The target was a DUF2853 domain-containing protein: MTDYLADVKKYDAAADEAVVGKIVKHLGIALRNRDSSLVSASDPEELARVKASWCGKKLGVTDDSADKAIATVAKAMAADRSKSRVTFYYLVAKELGKLQSL

The starting binder was a nanobody (VHH), numbered sequentially along its chain: EVQLLESGGGEVQPGGSLRLSCAASGFDIDDYYMSWYRQAPGKQREWVSTIDLFGNTYYAESVKGRFTISRDNAKNTLYLQMSSLRAEDTAVYYCAKAESPFDLGDLSDVDYWGQGTLVTVKP

This is the structural model for those sequences.
Amino acid sequence: MTDYLADVKKYDAAADEAVVGKIVKHLGIALRNRDSSLVSASDPEELARVKASWCGKKLGVTDDSADKAIATVAKAMAADRSKSRVTFYYLVAKELGKLQSL
Amino acid sequence: EVQLLESGGGEVQPGGSLRLSCAASGFDIDDYYMSWYRQAPGKQREWVSTIDLFGNTYYAESVKGRFTISRDNAKNTLYLQMSSLRAEDTAVYYCAKAESPFDLGDLSDVDYWGQGTLVTVKP
Repeated sequence: MTDYLADVKKYDAAADEAVVGKIVKHLGIALRNRDSSLVSASDPEELARVKASWCGKKLGVTDDSADKAIATVAKAMAADRSKSRVTFYYLVAKELGKLQSL
Repeated sequence: EVQLLESGGGEVQPGGSLRLSCAASGFDIDDYYMSWYRQAPGKQREWVSTIDLFGNTYYAESVKGRFTISRDNAKNTLYLQMSSLRAEDTAVYYCAKAESPFDLGDLSDVDYWGQGTLVTVKP
């Protein structure tokens, strides 16, 4: 069973199921598509999408703190070759202090 | 305020083509799941096509290969190019906005509906 919460908890054992569920809901049926369910942290267009859409439009963060958070999360997840978009988005929101605003 | 304004419907012969447009205002269409639904007289509203946040496109089996969903983010407009039209495609076509559908075709996931545009394929 693919369990988004379990994957997030590899990086944050205290992760709240309700918060992870809101991210899963935000991503919706795109998670059924393998490319859309993963983040390629080496792809600048992918990271620009995370900055513009997730950080900017959803979380309200448009400045270089979004770039720094994305870079921090990409480094934290470097060992995971199949980086879950749910987990990536969660950790970026956590880095920006925005988990409670979800 | 959110508005979805469909246009492009009309009468067409079998085998013909039409392009439907849905002009959106009050939100950016590339931030949401945008869909087309249709409702034939006396039938339930049914899902036709969706374009997701990432530009992936999805089609009901009955229209696959004949219809193409697309969007123009600069004009904030959703399109449905319909080809090889058949009598069973006659319906009112609705543009729909949803934040996060889990199941394609679940009407409860739709946040806003357009007014609809009638497509009639002559017998």

All structures and outcomes here were computational predictions, and none was confirmed by experiment.

Tyr58Leu + Pro101Tyr in the binder was expected to lower affinity relative to the starting design, the first incumbent. The replacements removed an aromatic ring from CDR2 and put one in place of a rigid proline in CDR3. Neither design could be placed reliably on the target, so contacts could not explain the difference.

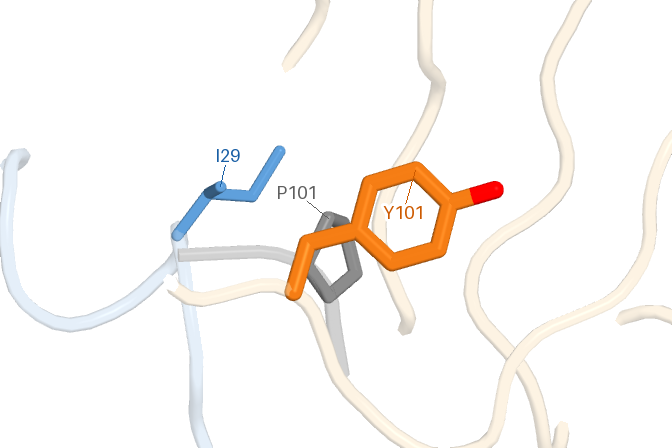
Pro101Tyr near target Ile29, with the old side chain in gray, the new one in orange and target residues in blue. Here and below, any dashes link polar atoms that lie close in one sampled model; the text follows the consensus of the predictions, so the two can differ.

Adding Tyr33Val + Phe54Gln to the starting binder was predicted to make binding weaker. CDR1 traded an aromatic side chain for a small branched one, and CDR2 traded another for a polar amide. The binding mode remained uncertain.

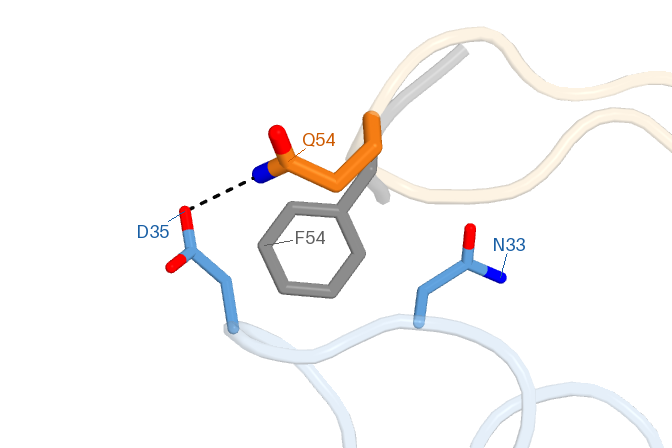
Phe54Gln with target Asn33 and Asp35, the old binder laid onto the new pose.

The mutant carrying Phe54Ala + Asp103Trp underperformed the incumbent in modelled binding. It cut the CDR2 ring back to a methyl group and exchanged a CDR3 acid for a bulky indole, without settling into a dependable position on the target.

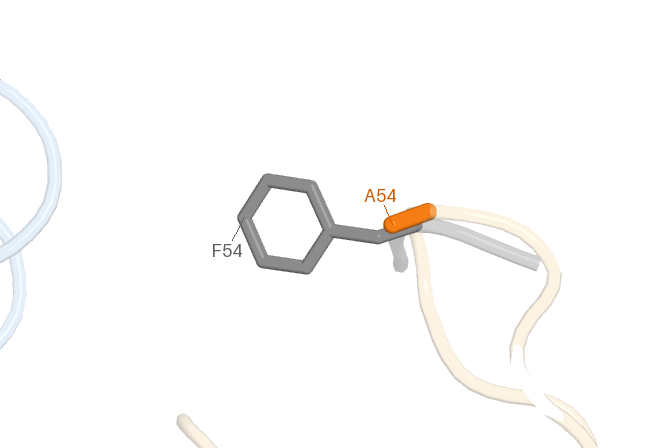
Phe54Ala, the old binder laid onto the new pose, with no target residue close enough to draw.

Phe54Tyr + Pro101Leu was worth a look, because it impaired predicted binding. It added a hydroxyl to the CDR2 ring and lifted proline's backbone constraint in CDR3. There were again no trustworthy contacts to interpret.

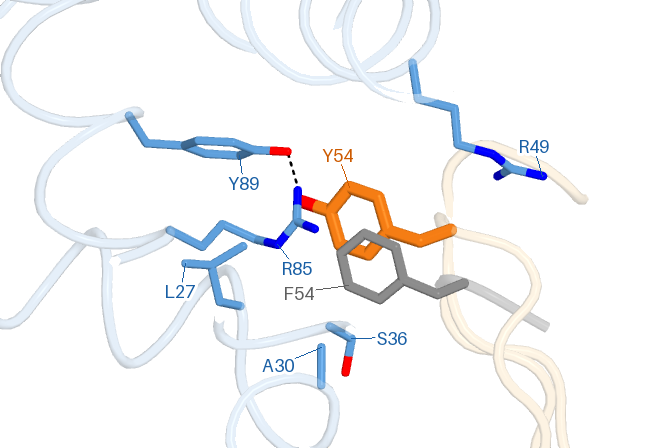
Phe54Tyr among target Leu27, Ala30, Ser36, Arg49, Arg85 and Tyr89.

Phe54Trp + Asn56Asp was expected to lower affinity for the target. Both replacements lay in CDR2, one enlarging the ring and the other turning a neutral amide into an acid. The complex was too uncertain to show why, and the starting design stayed the incumbent.

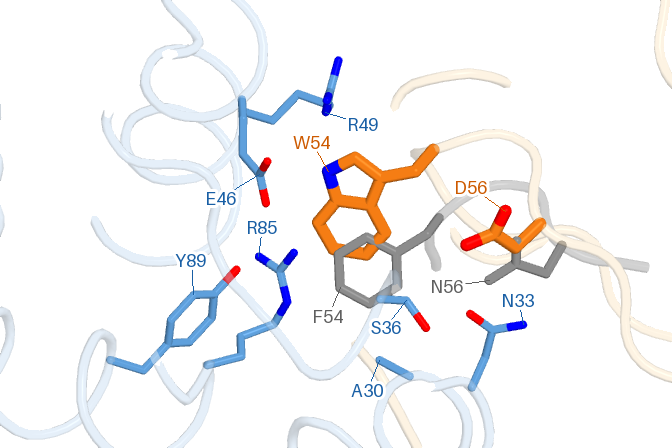
Phe54Trp + Asn56Asp with target Ala30, Asn33, Ser36, Glu46, Arg49 and Arg85.

Adding Tyr33Phe + Phe102Asn was predicted to make binding tighter, and this mutant became the incumbent. The binder now took up a defined position. Its Phe33, in CDR1, lay against target Gly28 and Ile29, while Asn102, in CDR3, made a backbone hydrogen bond to target Arg32. A nonpolar ring plausibly suited the first patch, and a smaller polar residue the surroundings of the arginine, but neither replacement was tested alone.

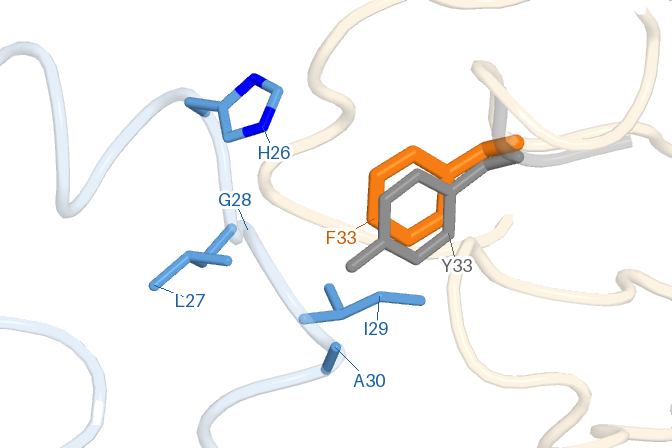
Tyr33Phe beside the target stretch from His26 to Ala30.

With Phe54Ile + Leu104Ile, the binder fell far short of the new incumbent in modelled binding. Binder Phe54 had nestled among target Leu27, Ala30, Ser36, Arg49 and Arg85, and Leu104 in CDR3 had rested on target Ile29. The mutant had no reliable placement. Both replacements kept a hydrophobic side chain, which suggested that shape mattered at one or both sites.

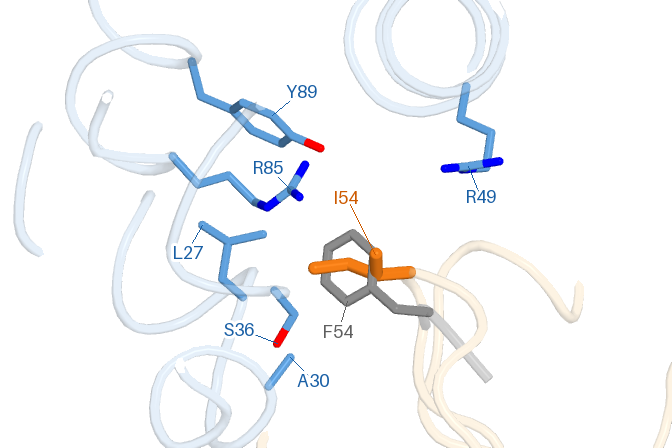
Phe54Ile among target Leu27, Ala30, Ser36, Arg49 and Arg85.

Phe54Tyr + Glu99Thr merited attention, because it severely impaired predicted binding. It put a hydroxyl on the closely surrounded Phe54 ring and removed the CDR3 acid that had formed a salt bridge with target Lys58. Crowding around the ring or loss of the charge pair could have been why the binding mode became uncertain.

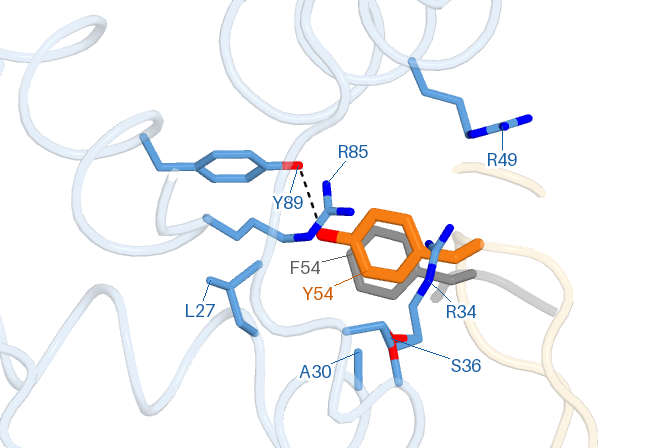
Phe54Tyr with target Leu27, Ala30, Arg34, Ser36, Arg49 and Arg85.

Tyr58Glu + Ser100Lys was expected to lower affinity sharply. Binder Tyr58 had leaned on target Ile29, and Ser100 in CDR3 on target Lys25. The mutant could not be placed with confidence. An acid beside a hydrophobic side chain and a lysine beside another lysine were both plausible mismatches.

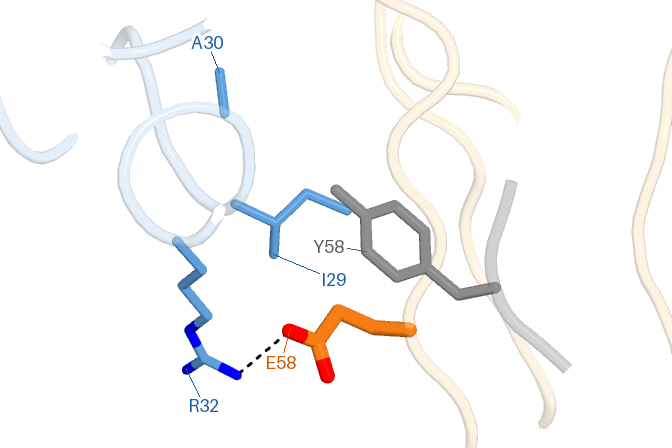
Tyr58Glu near target Ile29, Ala30 and Arg32.

Adding Asp31Gln + Asn56Gln was predicted to weaken binding. In CDR1, Asp31 had lain against target Lys57 and formed a salt bridge with it. In CDR2, Asn56 had contacted target Asn33 and hydrogen-bonded to target Ser36. Glutamine removed the charge at the first site and lengthened both side chains, and the pose was no longer well defined.

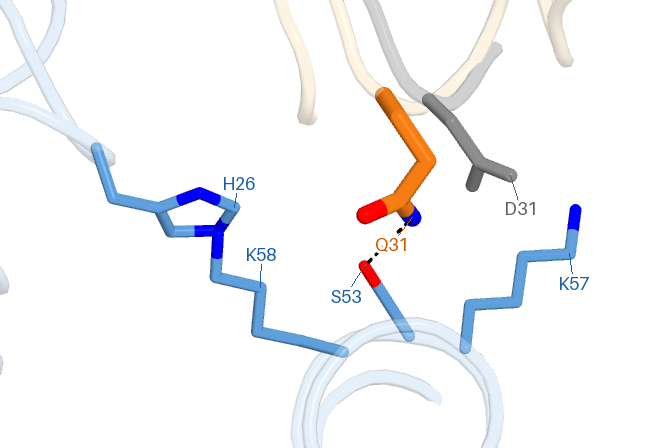
Asp31Gln with target His26, Ser53, Lys57 and Lys58.

The mutant carrying Leu53Thr + Tyr58Arg greatly underperformed the incumbent in computed binding. Leu53 in CDR2 had only grazed target His26, whereas Tyr58 had packed against target Ile29. No dependable pose remained. Charges of both signs at binder position 58 had now accompanied large losses, consistent with a preference for an uncharged ring, although each came with a second replacement.

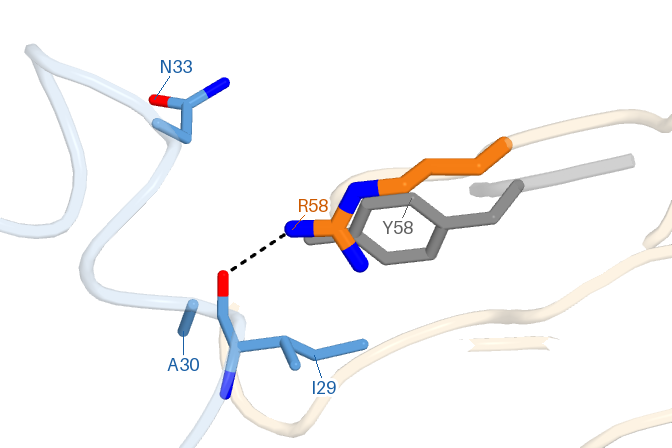
Tyr58Arg near target Ile29, Ala30 and Asn33.

Phe33Asn + Pro101Val was worth a look, because it improved predicted binding, and both replacements were carried forward. Binder position 33 gave up its packing against target Gly28 and Ile29 for a hydrogen bond to the backbone of target Leu27. Pro101 had scarcely reached Gly28 and Ile29, but Val101 packed against both, as well as target Leu31, and made a backbone hydrogen bond to target Arg32. Valine may thus have taken over the surface that the ring vacated.

Elsewhere, binder Leu53 settled against target His26 and Leu27, and binder Asp111 paired with target Lys25. Binder Asn56 lost its contact with target Asn33, and binder Asp103 its salt bridge with target Arg32.

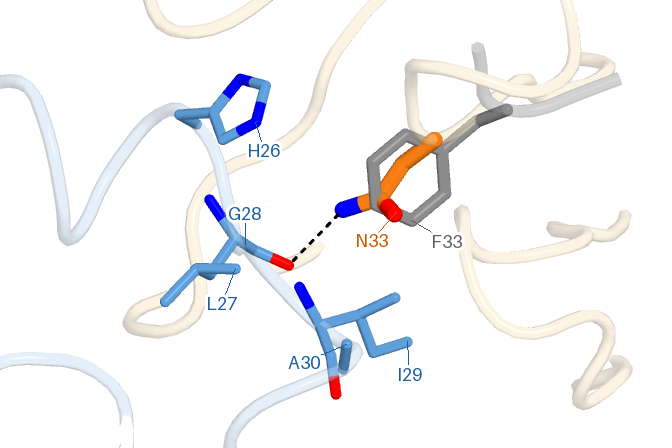
Phe33Asn beside target His26, Leu27, Gly28, Ile29 and Ala30.

Asn33His + Asp52Tyr in the binder was expected to lower affinity greatly. Its Asn33 had bonded to the backbone of target Leu27, and Asp52 in CDR2 had sat against target Ala30. Both became larger rings, and the placement turned unreliable. Since position 33 had already accommodated phenylalanine, crowding at position 52 seemed the likelier cause.

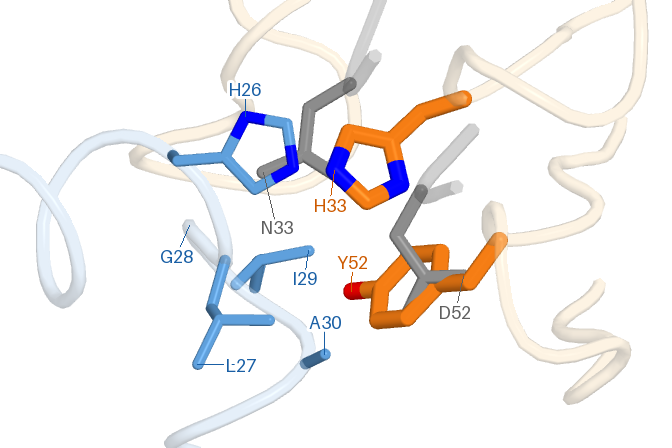
Asn33His + Asp52Tyr beside the target stretch from His26 to Ala30.

Adding Leu53Ile + Glu99His was predicted to make binding weaker. Binder Leu53 had packed against target His26 and Leu27, which isoleucine, branching nearer the backbone, only brushed. Binder Glu99 lay against target Ile29 in this incumbent, whereas histidine lay against target Lys25. Looser packing or the loss of an acid near the target's lysines could have accounted for the drop.

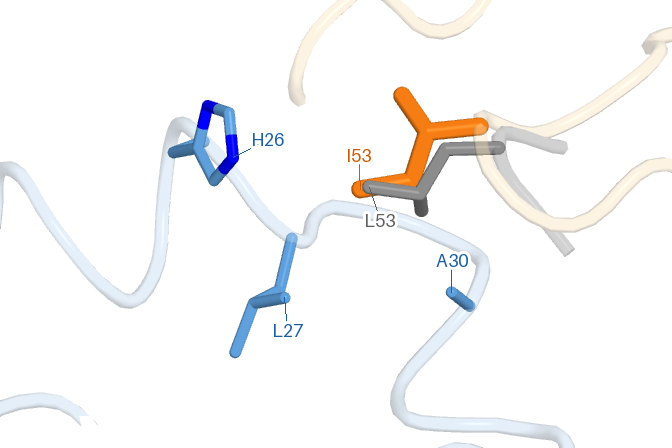
Leu53Ile near target His26, Leu27 and Ala30.

The binder carrying Asn33Tyr + Asn56Gly roughly matched the incumbent in modelled binding and was not kept. Tyr33 preserved the hydrogen bond to the backbone of target Leu27 and added packing against target Ile29. Glycine gave up the bond from Asn56 to target Ser36 and made no lasting contact.

Binder Val101 exchanged its backbone bond to target Arg32 for one to the Ile29 backbone, binder Asp103 regained its salt bridge with Arg32, and binder Leu53 lost its packing against target His26 and Leu27. Gains and losses may have cancelled.

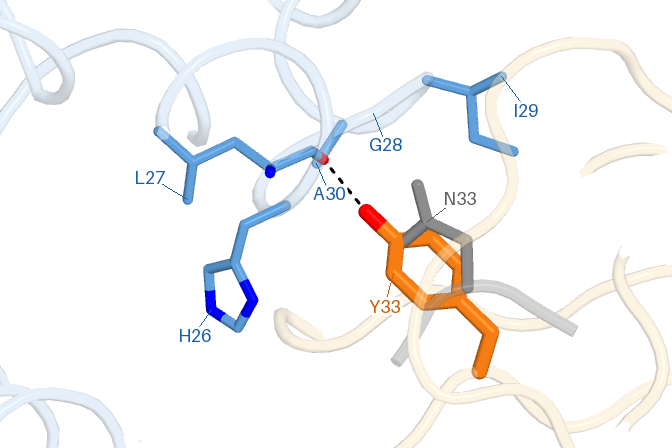
Asn33Tyr with target His26, Leu27, Gly28, Ile29 and Ala30.

Asp52Phe + Glu99Val deserved a look, because it strongly impaired predicted binding. Two binder acids, which had contacted target Ala30 and Ile29 respectively, became hydrophobic, and the pose lost definition. Nonpolar neighbours apparently did not guarantee that nonpolar replacements would fit, and a ring at position 52 may again have been too large.

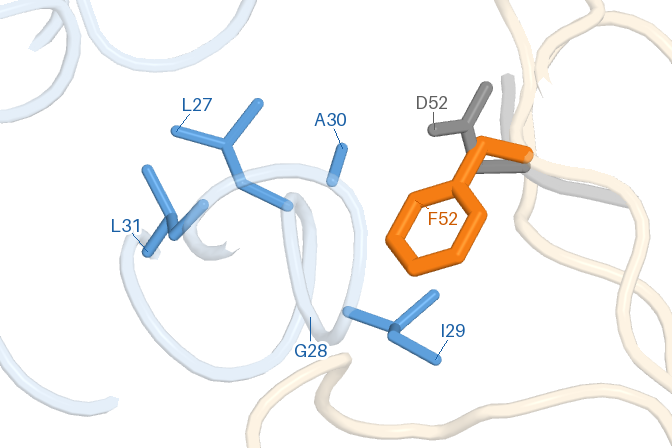
Asp52Phe with target Leu27 to Leu31, the mutant laid onto the earlier design's pose.

Asp31Ser + Phe54Arg was expected to lower affinity steeply. Serine removed the acid that had paired with target Lys57, while arginine put a positive charge where the binder's ring had packed beside target Arg49 and Arg85. Lost attraction and added repulsion were both reasonable explanations, though the mutant gave no reliable complex in which to check them.

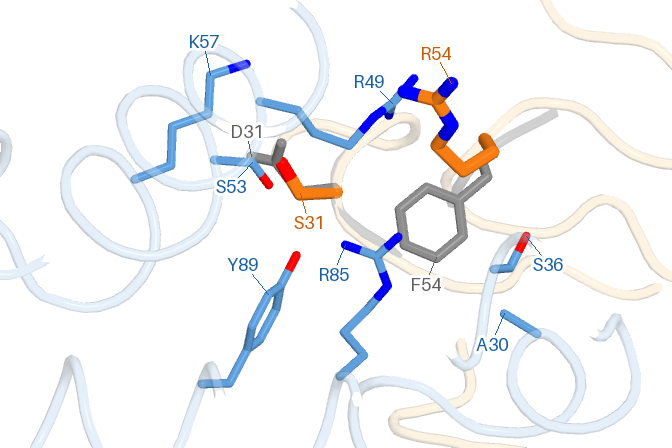
Asp31Ser + Phe54Arg with target Arg49, Ser53, Lys57 and Arg85, the mutant laid onto the earlier design's pose.

Adding Asn102Thr + Asp103Glu was predicted to make binding much tighter, and this mutant became the incumbent. Both old CDR3 residues had been only skimming target Arg32. Thr102 made a backbone hydrogen bond to it, while Glu103 lightly touched target Ile29 and Arg32.

In CDR2, Asp52 gained packing against target Ile29, Asn56 regained contact with target Asn33, and Tyr58 hydrogen-bonded to that same asparagine. The binder's own Asn33 and Leu53 lost their respective bond and packing with target Leu27, and Val101 lost its bond to target Arg32. Branched threonine may have steadied the loop and helped reseat the binder, but its share could not be separated from that of glutamate.

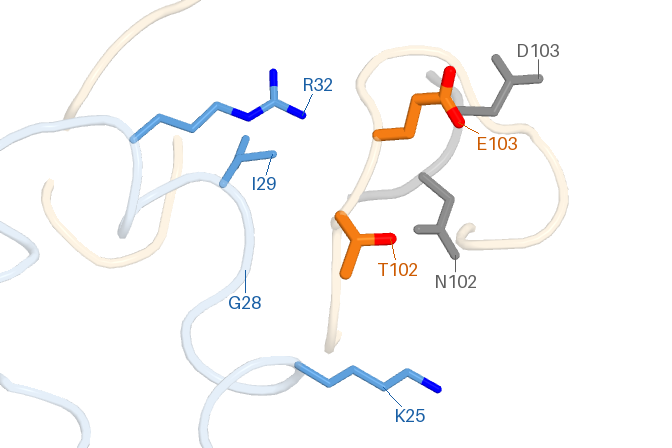
Asn102Thr + Asp103Glu with target Lys25, Gly28, Ile29 and Arg32, the old binder laid onto the new pose.

Asp31Asn + Thr102Ser was worth examining, because it impaired predicted binding. Binder Asn31 lacked the aspartate's salt bridge with target Lys57 and only grazed that residue and target Ser53. Ser102 kept the backbone bond to target Arg32. The contacts therefore pointed to the lost charge, although threonine's methyl group might also have mattered.

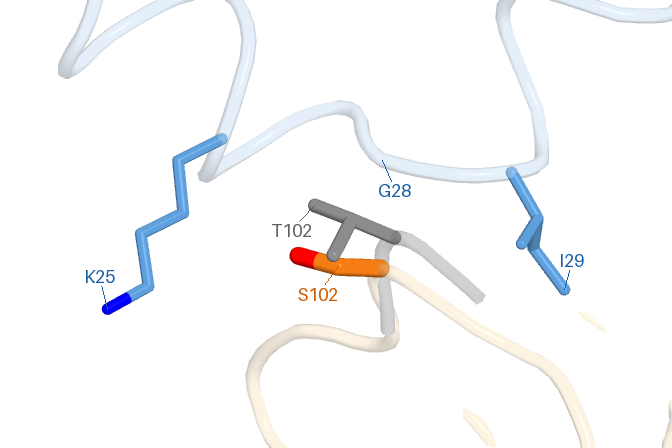
Thr102Ser near target Lys25, Gly28 and Ile29.

The best design overall carried Tyr33Asn + Pro101Val + Phe102Thr + Asp103Glu relative to the start. Its predicted binding was far better, and its interface was modelled with moderate confidence.

Its sequence was: EVQLLESGGGEVQPGGSLRLSCAASGFDIDDYNMSWYRQAPGKQREWVSTIDLFGNTYYAESVKGRFTISRDNAKNTLYLQMSSLRAEDTAVYYCAKAESVTELGDLSDVDYWGQGTLVTVKP

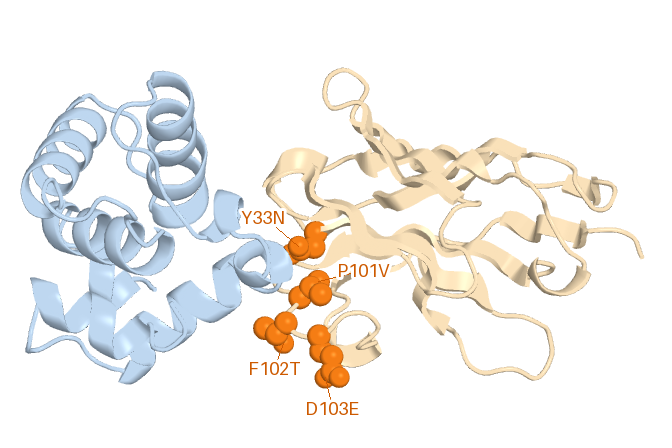
The whole final complex, with the target in pale blue, the binder in pale orange and side chains that differ from the start as orange spheres.

The predictions favored a binder that surrounded target Ile29 and met the target's lysines with acids. In CDR1, Asp28, Asp30 and Asp31 formed salt bridges with target Lys57, and in CDR3, Glu99 paired with target Lys58. In CDR2, the preferred residues were phenylalanine at 54, among target Leu27, Ala30, Ser36, Arg49 and Arg85; a compact aspartate at 52, against target Ile29 and Ala30; asparagine at 56, bonded to target Ser36; and tyrosine at 58, reaching target Ile29 and Asn33.

CDR3 fared best with small or branched residues along the target's surface. Ser100 and Val101 bonded to the backbones of target Lys25 and Ile29 respectively, Thr102 made a backbone bond to target Arg32, and Val101 and Leu104 covered Ile29. Binder position 33 appeared more tolerant, accepting an amide or an aromatic ring in suitable company.

The predictions disfavored mutants that replaced Phe54, put a ring at 52 or a charge at 58, or removed the acid at 31 or 99. Because replacements always came in pairs, each of these single-position preferences remained an inference.